A minibinder against PolC-type DNA polymerase III

The starting design is an 86-residue helical minibinder that sits against PolC-type DNA polymerase III, possibly represented here by a single domain. Structures and binding outcomes alike come from computed models of the complex, not from measurement.

Target sequence: MFDWLKNINKEHPEFWKEYMSKFENKSDRFVVISTETSGLSPTRDVILSLGSFAIVNNAIMINDSFEAVILQYKYLHDNGLSNEFIVESKMKKLAEAEAIQLLIDYIGNGVLVGHHVNFDVEMINAALERQECGKLKNEALDIDVMYRKLNDINDKQFSLNELCEIYKIPKSDRNSSSEDAYKIALLFLKLKSRLNIQ

Starting design: MSEKEELEKFLEELQEKAAKKPKDPSERAEEMLDLVDEVDEILSKFGVKEDVIINMIAAQVVIYYLDKDEKALKALKKLFRKILEQ

Computed backbone of the complex, before any changes:
């Protein structure tokens, strides 16, 4: 890579230093994340979209959300989001570096919540590595793990759709990262209550 | 055509097409893809092979075409100028 092209990415050290400093304080915020990806390999695949909601005081902060389409030129023809979706979407369309910077600013020192969330963390960490940053420091909670712990289940993992069916969360007309994040938020609140987590 | 002339012609095409986008979403998507393929081809001629760099440039092309975000156009012009100065 040309050295001058690396320097085009503005404020990468500044946003990362600011992120790292936030861990001097305890977080009172849960941040639900969901990703759409080109595949299942953090080393070969990339994030195509992001959906996220904050949860504060056991309430989904509907007006405190983050969503973006990440433009990945190799995947415009073949994988993931349809081109008509990209053209018509009202979601913010961003280059990867900026999308990840905004996500990091959004999540801050919050406790991450997801479905099979270690995969999302690995995908975000791969994107951070491409910007020569470190890895996420956030705690992460997995609603599948929470459900299985609540019910003493050790021999099966549950899909998001299976969990939604169990807890009677309505189907959405679309499968977007934001709709998945909202479903995860609802499931998290139900599971957190039943597990008596403060 | 010189490399400088190709990049300048591409930027003029991009601006013209962004100003007069098709109303039909499928036609807009096709035009968007044609612009991405065109810039990828031009970058290949300059020997730019790094996916991160190509993706960054292509993302700005899409952002400008779809949203007429003037920051994206300024970023493209700066990137092209630096490539030409190599």
């Amino acid at each position: 890579m040309f050295d001058w092209l690396k320097n085009i990415n503005k404020e990468h050290p500044e946003f990362w230093k600011e992120y790292m400093s936030k861990f001097e304080n305890k977080s009172d915020r849960f941040v639900v994340i969901s990703t759409e990806t080109s595949g299942l390999s953090p080393t070969r695949d990339v994030i195509l979209s992001l959906g996220s909601f904050a949860i504060v005081n056991n309430a989904i902060m509907i007006n405190d959300s983050f969503e973006a389409v990440i433009l990945q030129y190799k995947y415009l023809h073949d994988n993931g989001l349809s081109n008509e979706f990209i053209v018509e979407s009202k979601m913010k369309k961003l280059a990867e570096a900026e999308a990840i910077q905004l996500l990091i600013d959004y999540i801050g020192n919050g406790v991450l919540v997801g479905h099979h969330v270690n995969f999302d963390v690995e995908m975000i960490n791969a994107a951070l590595e491409r910007q020569e940053c470190g890895k996420l420091k956030n705690e992460a909670l997995d609603i599948d793990v929470m459900y299985r712990k609540l019910n003493d289940i050790n021999d099966k993992q549950f899909s998001l759709n299976e969990l939604c069916e169990i807890y009677k969360i309505p189907k959405s007309d679309r499968n977007s990262s934001s709709e998945d994040a909202y479903k995860i938020a609802l499931l998290f609140l139900k599971l957190k209550s039943r597990l008596n987590i403060q | 055509m010189s490399e400088k002339e190709e990049l300048e012609k591409f930027l003029e095409e991009l601006q013209e097409k962004a100003a007069k986008k098709p109303k039909d979403p499928s036609e807009r998507a096709e035009e968007m893809l044609d612009l991405v393929d065109e810039v990828d081809e031009i970058l290949s001629k300059f020997g730019v092979k790094e996916d991160v760099i190509i993706n960054m440039i292509a993302a700005q092309v899409v952002i400008y075409y779809l949203d007429k975000d003037e920051k994206a156009l300024k970023a493209l012009k700066k990137l092209f100028r630096k490539i030409l100065e190599q």

The binder's second helix lies along the target's L76, H77, N83, V87 and E88, with hydrogen bonds from binder S26 to target E84 and from binder D37 to target H77. Its third helix runs from the target's N-terminal residues past Y73 and L71 to the K93–A95 loop, and its fourth rests on target W4. Each variant is compared with the baseline, the best design up to that point. All swaps are in the binder.

With V52→E, in the third helix, predicted affinity is higher. Valine packs against the target's M1, whereas glutamate gives up that contact and just reaches target R130. No salt bridge is evident, but a negative charge near the arginine may be favorable even at a distance. E52 enters the baseline.

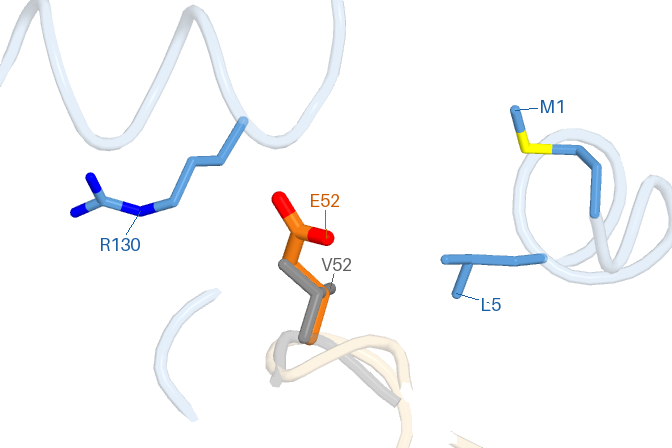
V52→E beside target M1, L5 and R130, with the old side chain gray, the new one orange and target residues blue. Each close-up shows one of several predicted models, with close polar atoms joined by dashes; the text follows the consensus of the predictions, so the two can differ.

S26→K, in the second helix, brings a predicted loss. Serine donates a hydrogen bond to target E84, while lysine only grazes it despite its opposite charge. The short hydroxyl probably fits better than a long, flexible chain. Target Y73 also changes partners, leaving binder D51 for V36 and D40. The baseline keeps S26.

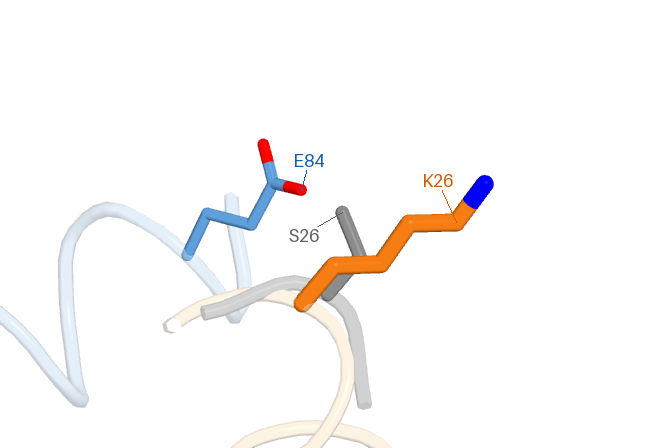
S26→K with target E84.

In the fourth helix, L79→N is predicted to impair binding. Both side chains make only marginal contact with target W4 and I8, although binder Q86 stops packing on W4. A polar amide may suit these nonpolar surroundings poorly or weaken the helix. Leucine stays.

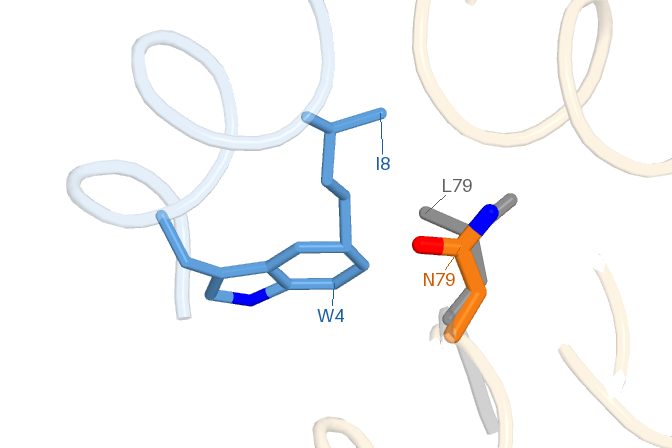
L79→N with target W4 and I8.

Reversing a charge with E52→K gives lower predicted affinity. Lysine remains at the fringe of target R130 and also brushes N9, while binder L33, D51 and Q86 each lose a contact. Together with the valine result, this suggests that the position prefers a negative charge near the arginine. E52 is retained.

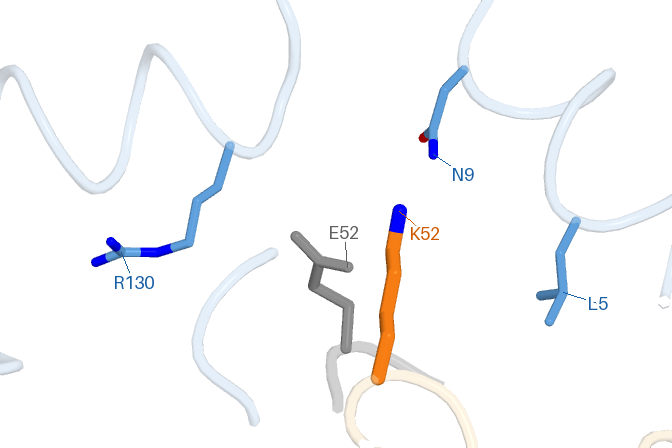
E52→K with target L5, N9 and R130.

The neighboring swap D51→N leads to a predicted loss. Aspartate forms a salt bridge with target K74 and a hydrogen bond with Y73, but neutral asparagine holds no stable contact. Binder V36 and D40 move onto Y73, apparently without making up for the missing charge. D51 remains.

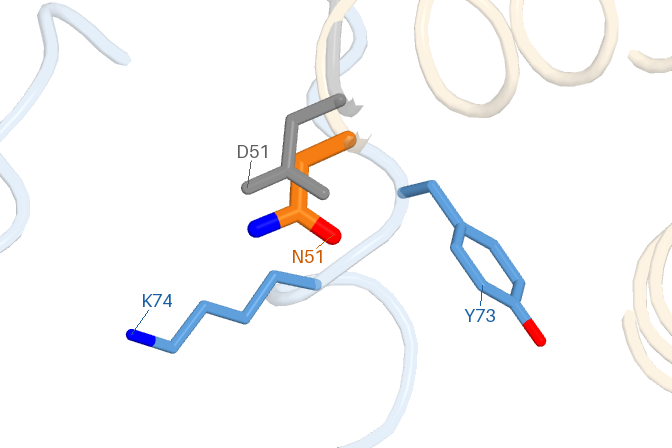
D51→N with target Y73 and K74.

Made together, P25→A and A59→V are predicted to improve binding. Alanine packs on target E88 as proline did, and valine keeps alanine's contacts with target L71 and A95. Valine may fill that nonpolar patch more completely, or removing proline may relax the second helix, but their effects cannot be separated.

Binder A29 gains contact with target V87, and V36 and D40 engage Y73, while D51 loses its bonds to Y73 and K74. Those bonds are thus dispensable in this setting. A similar shift around Y73 accompanies earlier losses, so it does not explain the gain by itself. Both swaps are carried forward.

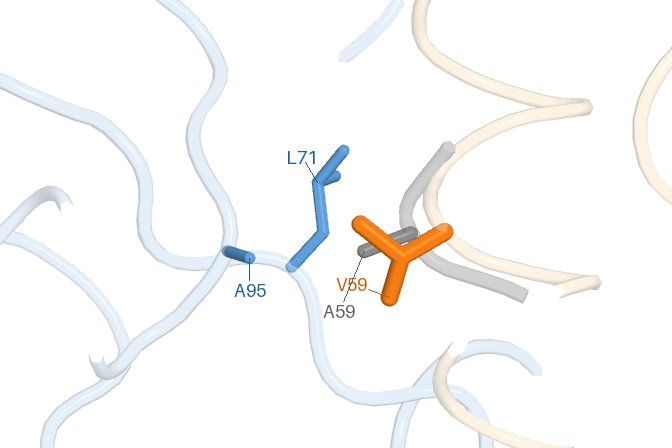
A59→V with target L71 and A95.

For K82→D, in the fourth helix, predicted affinity is lower. Lysine packs on target W4, and aspartate touches both W4 and F2, while binder D40 loses its packing on Y73. A short carboxylate is probably a poorer neighbor for aromatic rings than lysine's long hydrocarbon stem. K82 is kept.

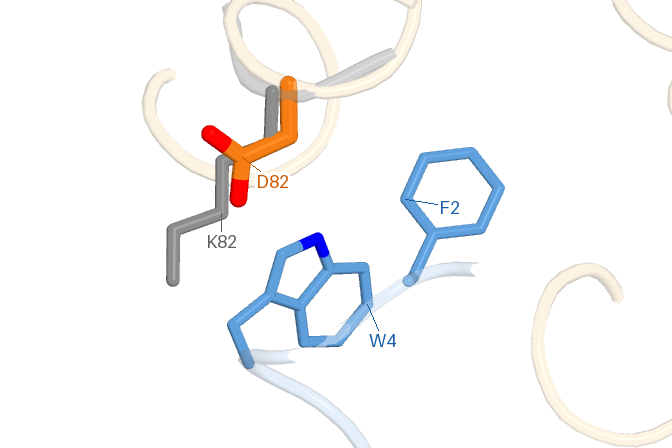
K82→D with target F2 and W4.

M32→F leaves predicted binding essentially unchanged. Phenylalanine lies against target N83 and V87 just as methionine does, and a few other contacts shift. This second-helix site seems to accept either large nonpolar side chain, and the baseline continues with methionine.

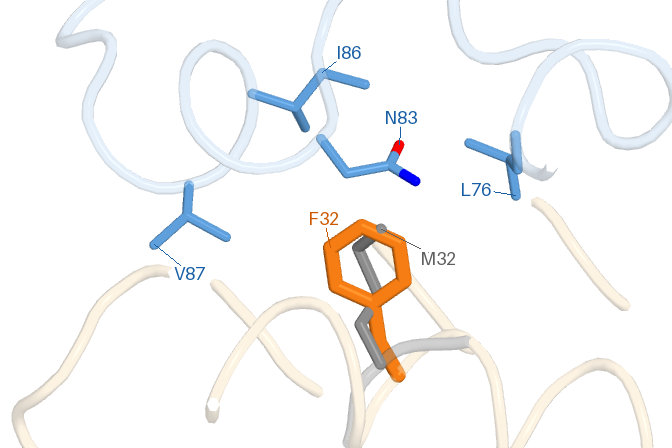
M32→F with target L76, N83, I86 and V87.

A predicted loss follows E50→I, in the loop before the third helix. Both residues pack on target F2, and binder D40 again loses packing on Y73. Isoleucine might seem the natural partner for an aromatic ring, and the local contacts do not explain why it fares worse. Glutamate stays.

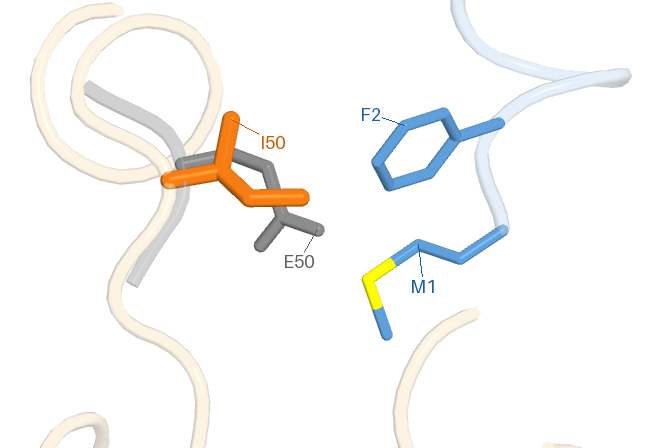
E50→I with target M1 and F2.

Trimming the second helix with V36→A yields a predicted gain. Alanine still packs on target Y73, and binder D37 acquires a hydrogen bond to that tyrosine. The smaller side chain plausibly lets the ring settle within reach of the aspartate. A36 joins the baseline.

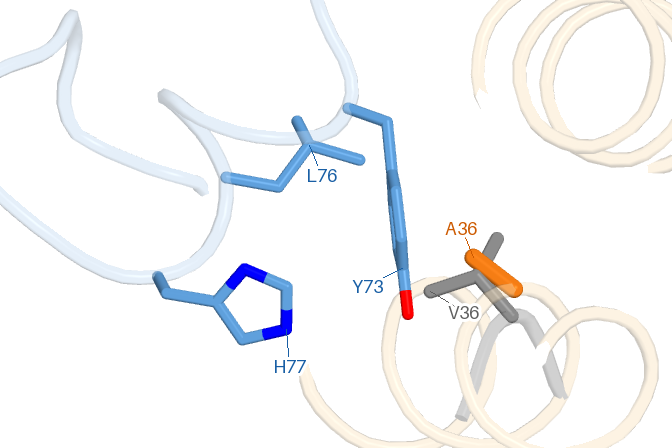
V36→A with target Y73, L76 and H77.

At the same position, A36→S is predicted to impair binding. Serine also packs on target Y73, and no other contact changes. Since alanine outperforms both valine and serine, the site appears to want a side chain that is both small and nonpolar. Alanine is retained.

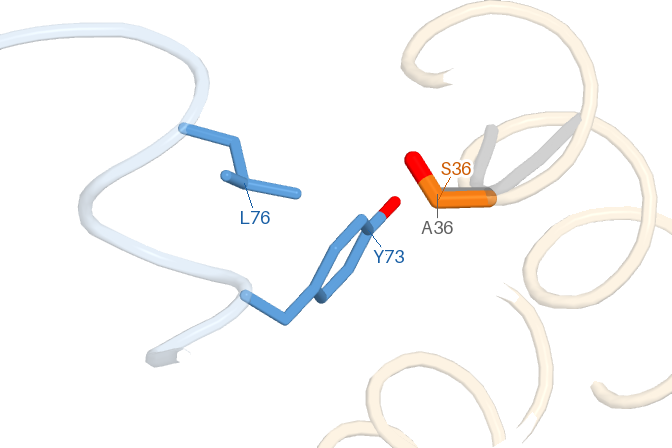
A36→S with target Y73 and L76.

The pair A25→R and K82→F makes no appreciable difference to predicted affinity. Arginine extends alanine's packing on target E88 to E84 and forms a salt bridge with E88. Phenylalanine leaves target W4 for L5. The swaps may offset each other, or both may matter little. Neither is adopted.

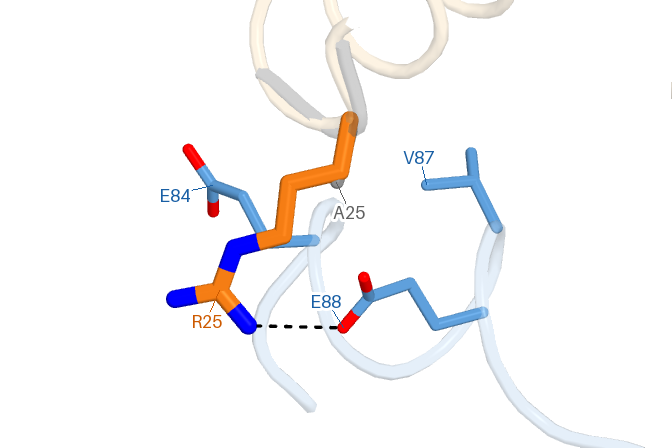
A25→R with target E84, V87 and E88.

With Q86→S, at the binder's C-terminus, predicted binding holds level. Glutamine only skims target M1 and W4, whereas serine packs on F2. A contact made by a probably mobile chain end may be worth little, and Q86 remains.

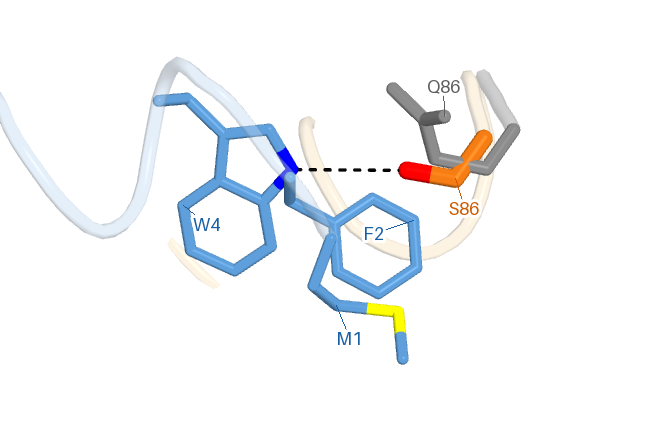
Q86→S with target M1, F2 and W4.

Combining R28→K and A29→R in the second helix lowers predicted affinity. Lysine preserves the packing on target V87. The new arginine keeps alanine's contacts with N83 and V87 but not E84, and binder S26 loses its hydrogen bond to E84. Binder M56 gains packing on target I8, and D67 a salt bridge with K93. Crowding at position 29 is a plausible cause of the loss, though neither swap is tested alone. Both are dropped.

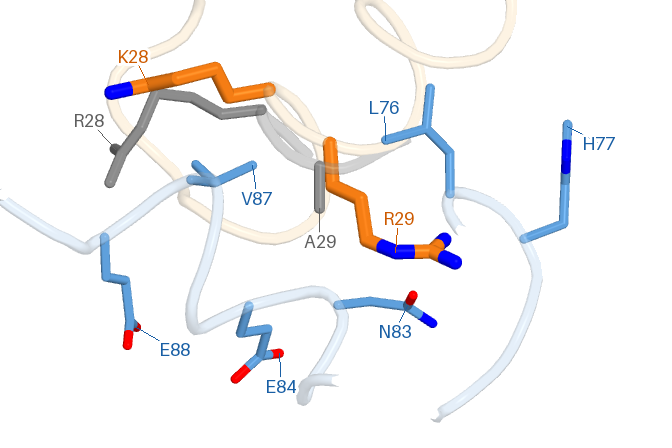
R28→K and A29→R with target L76, H77, N83, E84, V87 and E88.

Q86→N produces neither a predicted gain nor a loss. Light contact with target M1 and W4 becomes equally light contact with F2 and W4. The terminus seems indifferent among the polar residues tried, so glutamine stays.

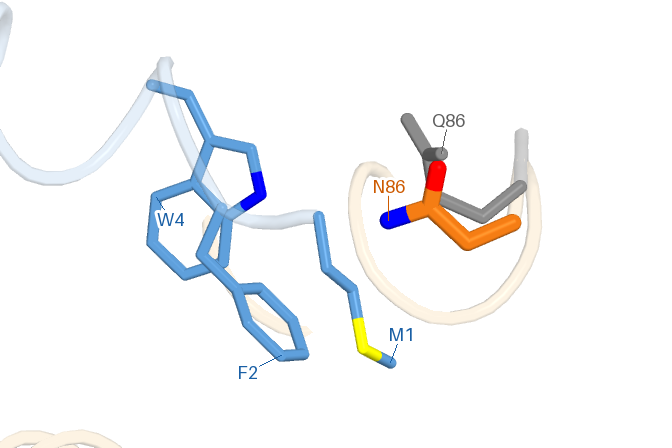
Q86→N with target M1, F2 and W4.

The best design carries P25→A, V36→A, V52→E and A59→V. Its predicted affinity is far higher than that of the start, and its interface is modelled with confidence.

Final design: MSEKEELEKFLEELQEKAAKKPKDASERAEEMLDLADEVDEILSKFGVKEDEIINMIAVQVVIYYLDKDEKALKALKKLFRKILEQ

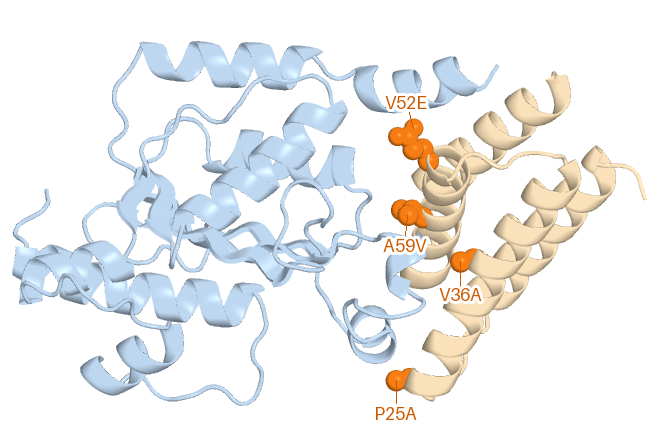
The final complex, with the target pale blue, the binder pale orange and side chains that differ from the start shown as orange spheres.

The predictions favor a binder that closely surrounds target Y73, with a small nonpolar residue at 36, hydrogen bonds from D37 and D40, and packing from I54, N55 and A58. Nonpolar V59, V62, I63 and L66 cover target L71, V87 and the K93–A95 loop, although only position 59 is varied, and never alone. Along the target's N83–E88 stretch, the models favor serine at binder position 26 to bond with E84, accept methionine or phenylalanine at 32, and tentatively prefer alanine at 29. Near the target's N-terminus, they favor glutamate at 50 and 52, leucine at 79 and a long side chain at 82, while position 86 is permissive.

The predictions disfavor extra bulk or a hydroxyl at 36, lysine at 26 or 52, isoleucine at 50, asparagine at 79 and aspartate at 82. Asparagine at 51 is also disfavored, at least while the aspartate there pairs with target K74. Close fit appears to matter more than added contacts, since variants with new salt bridges show no predicted gain.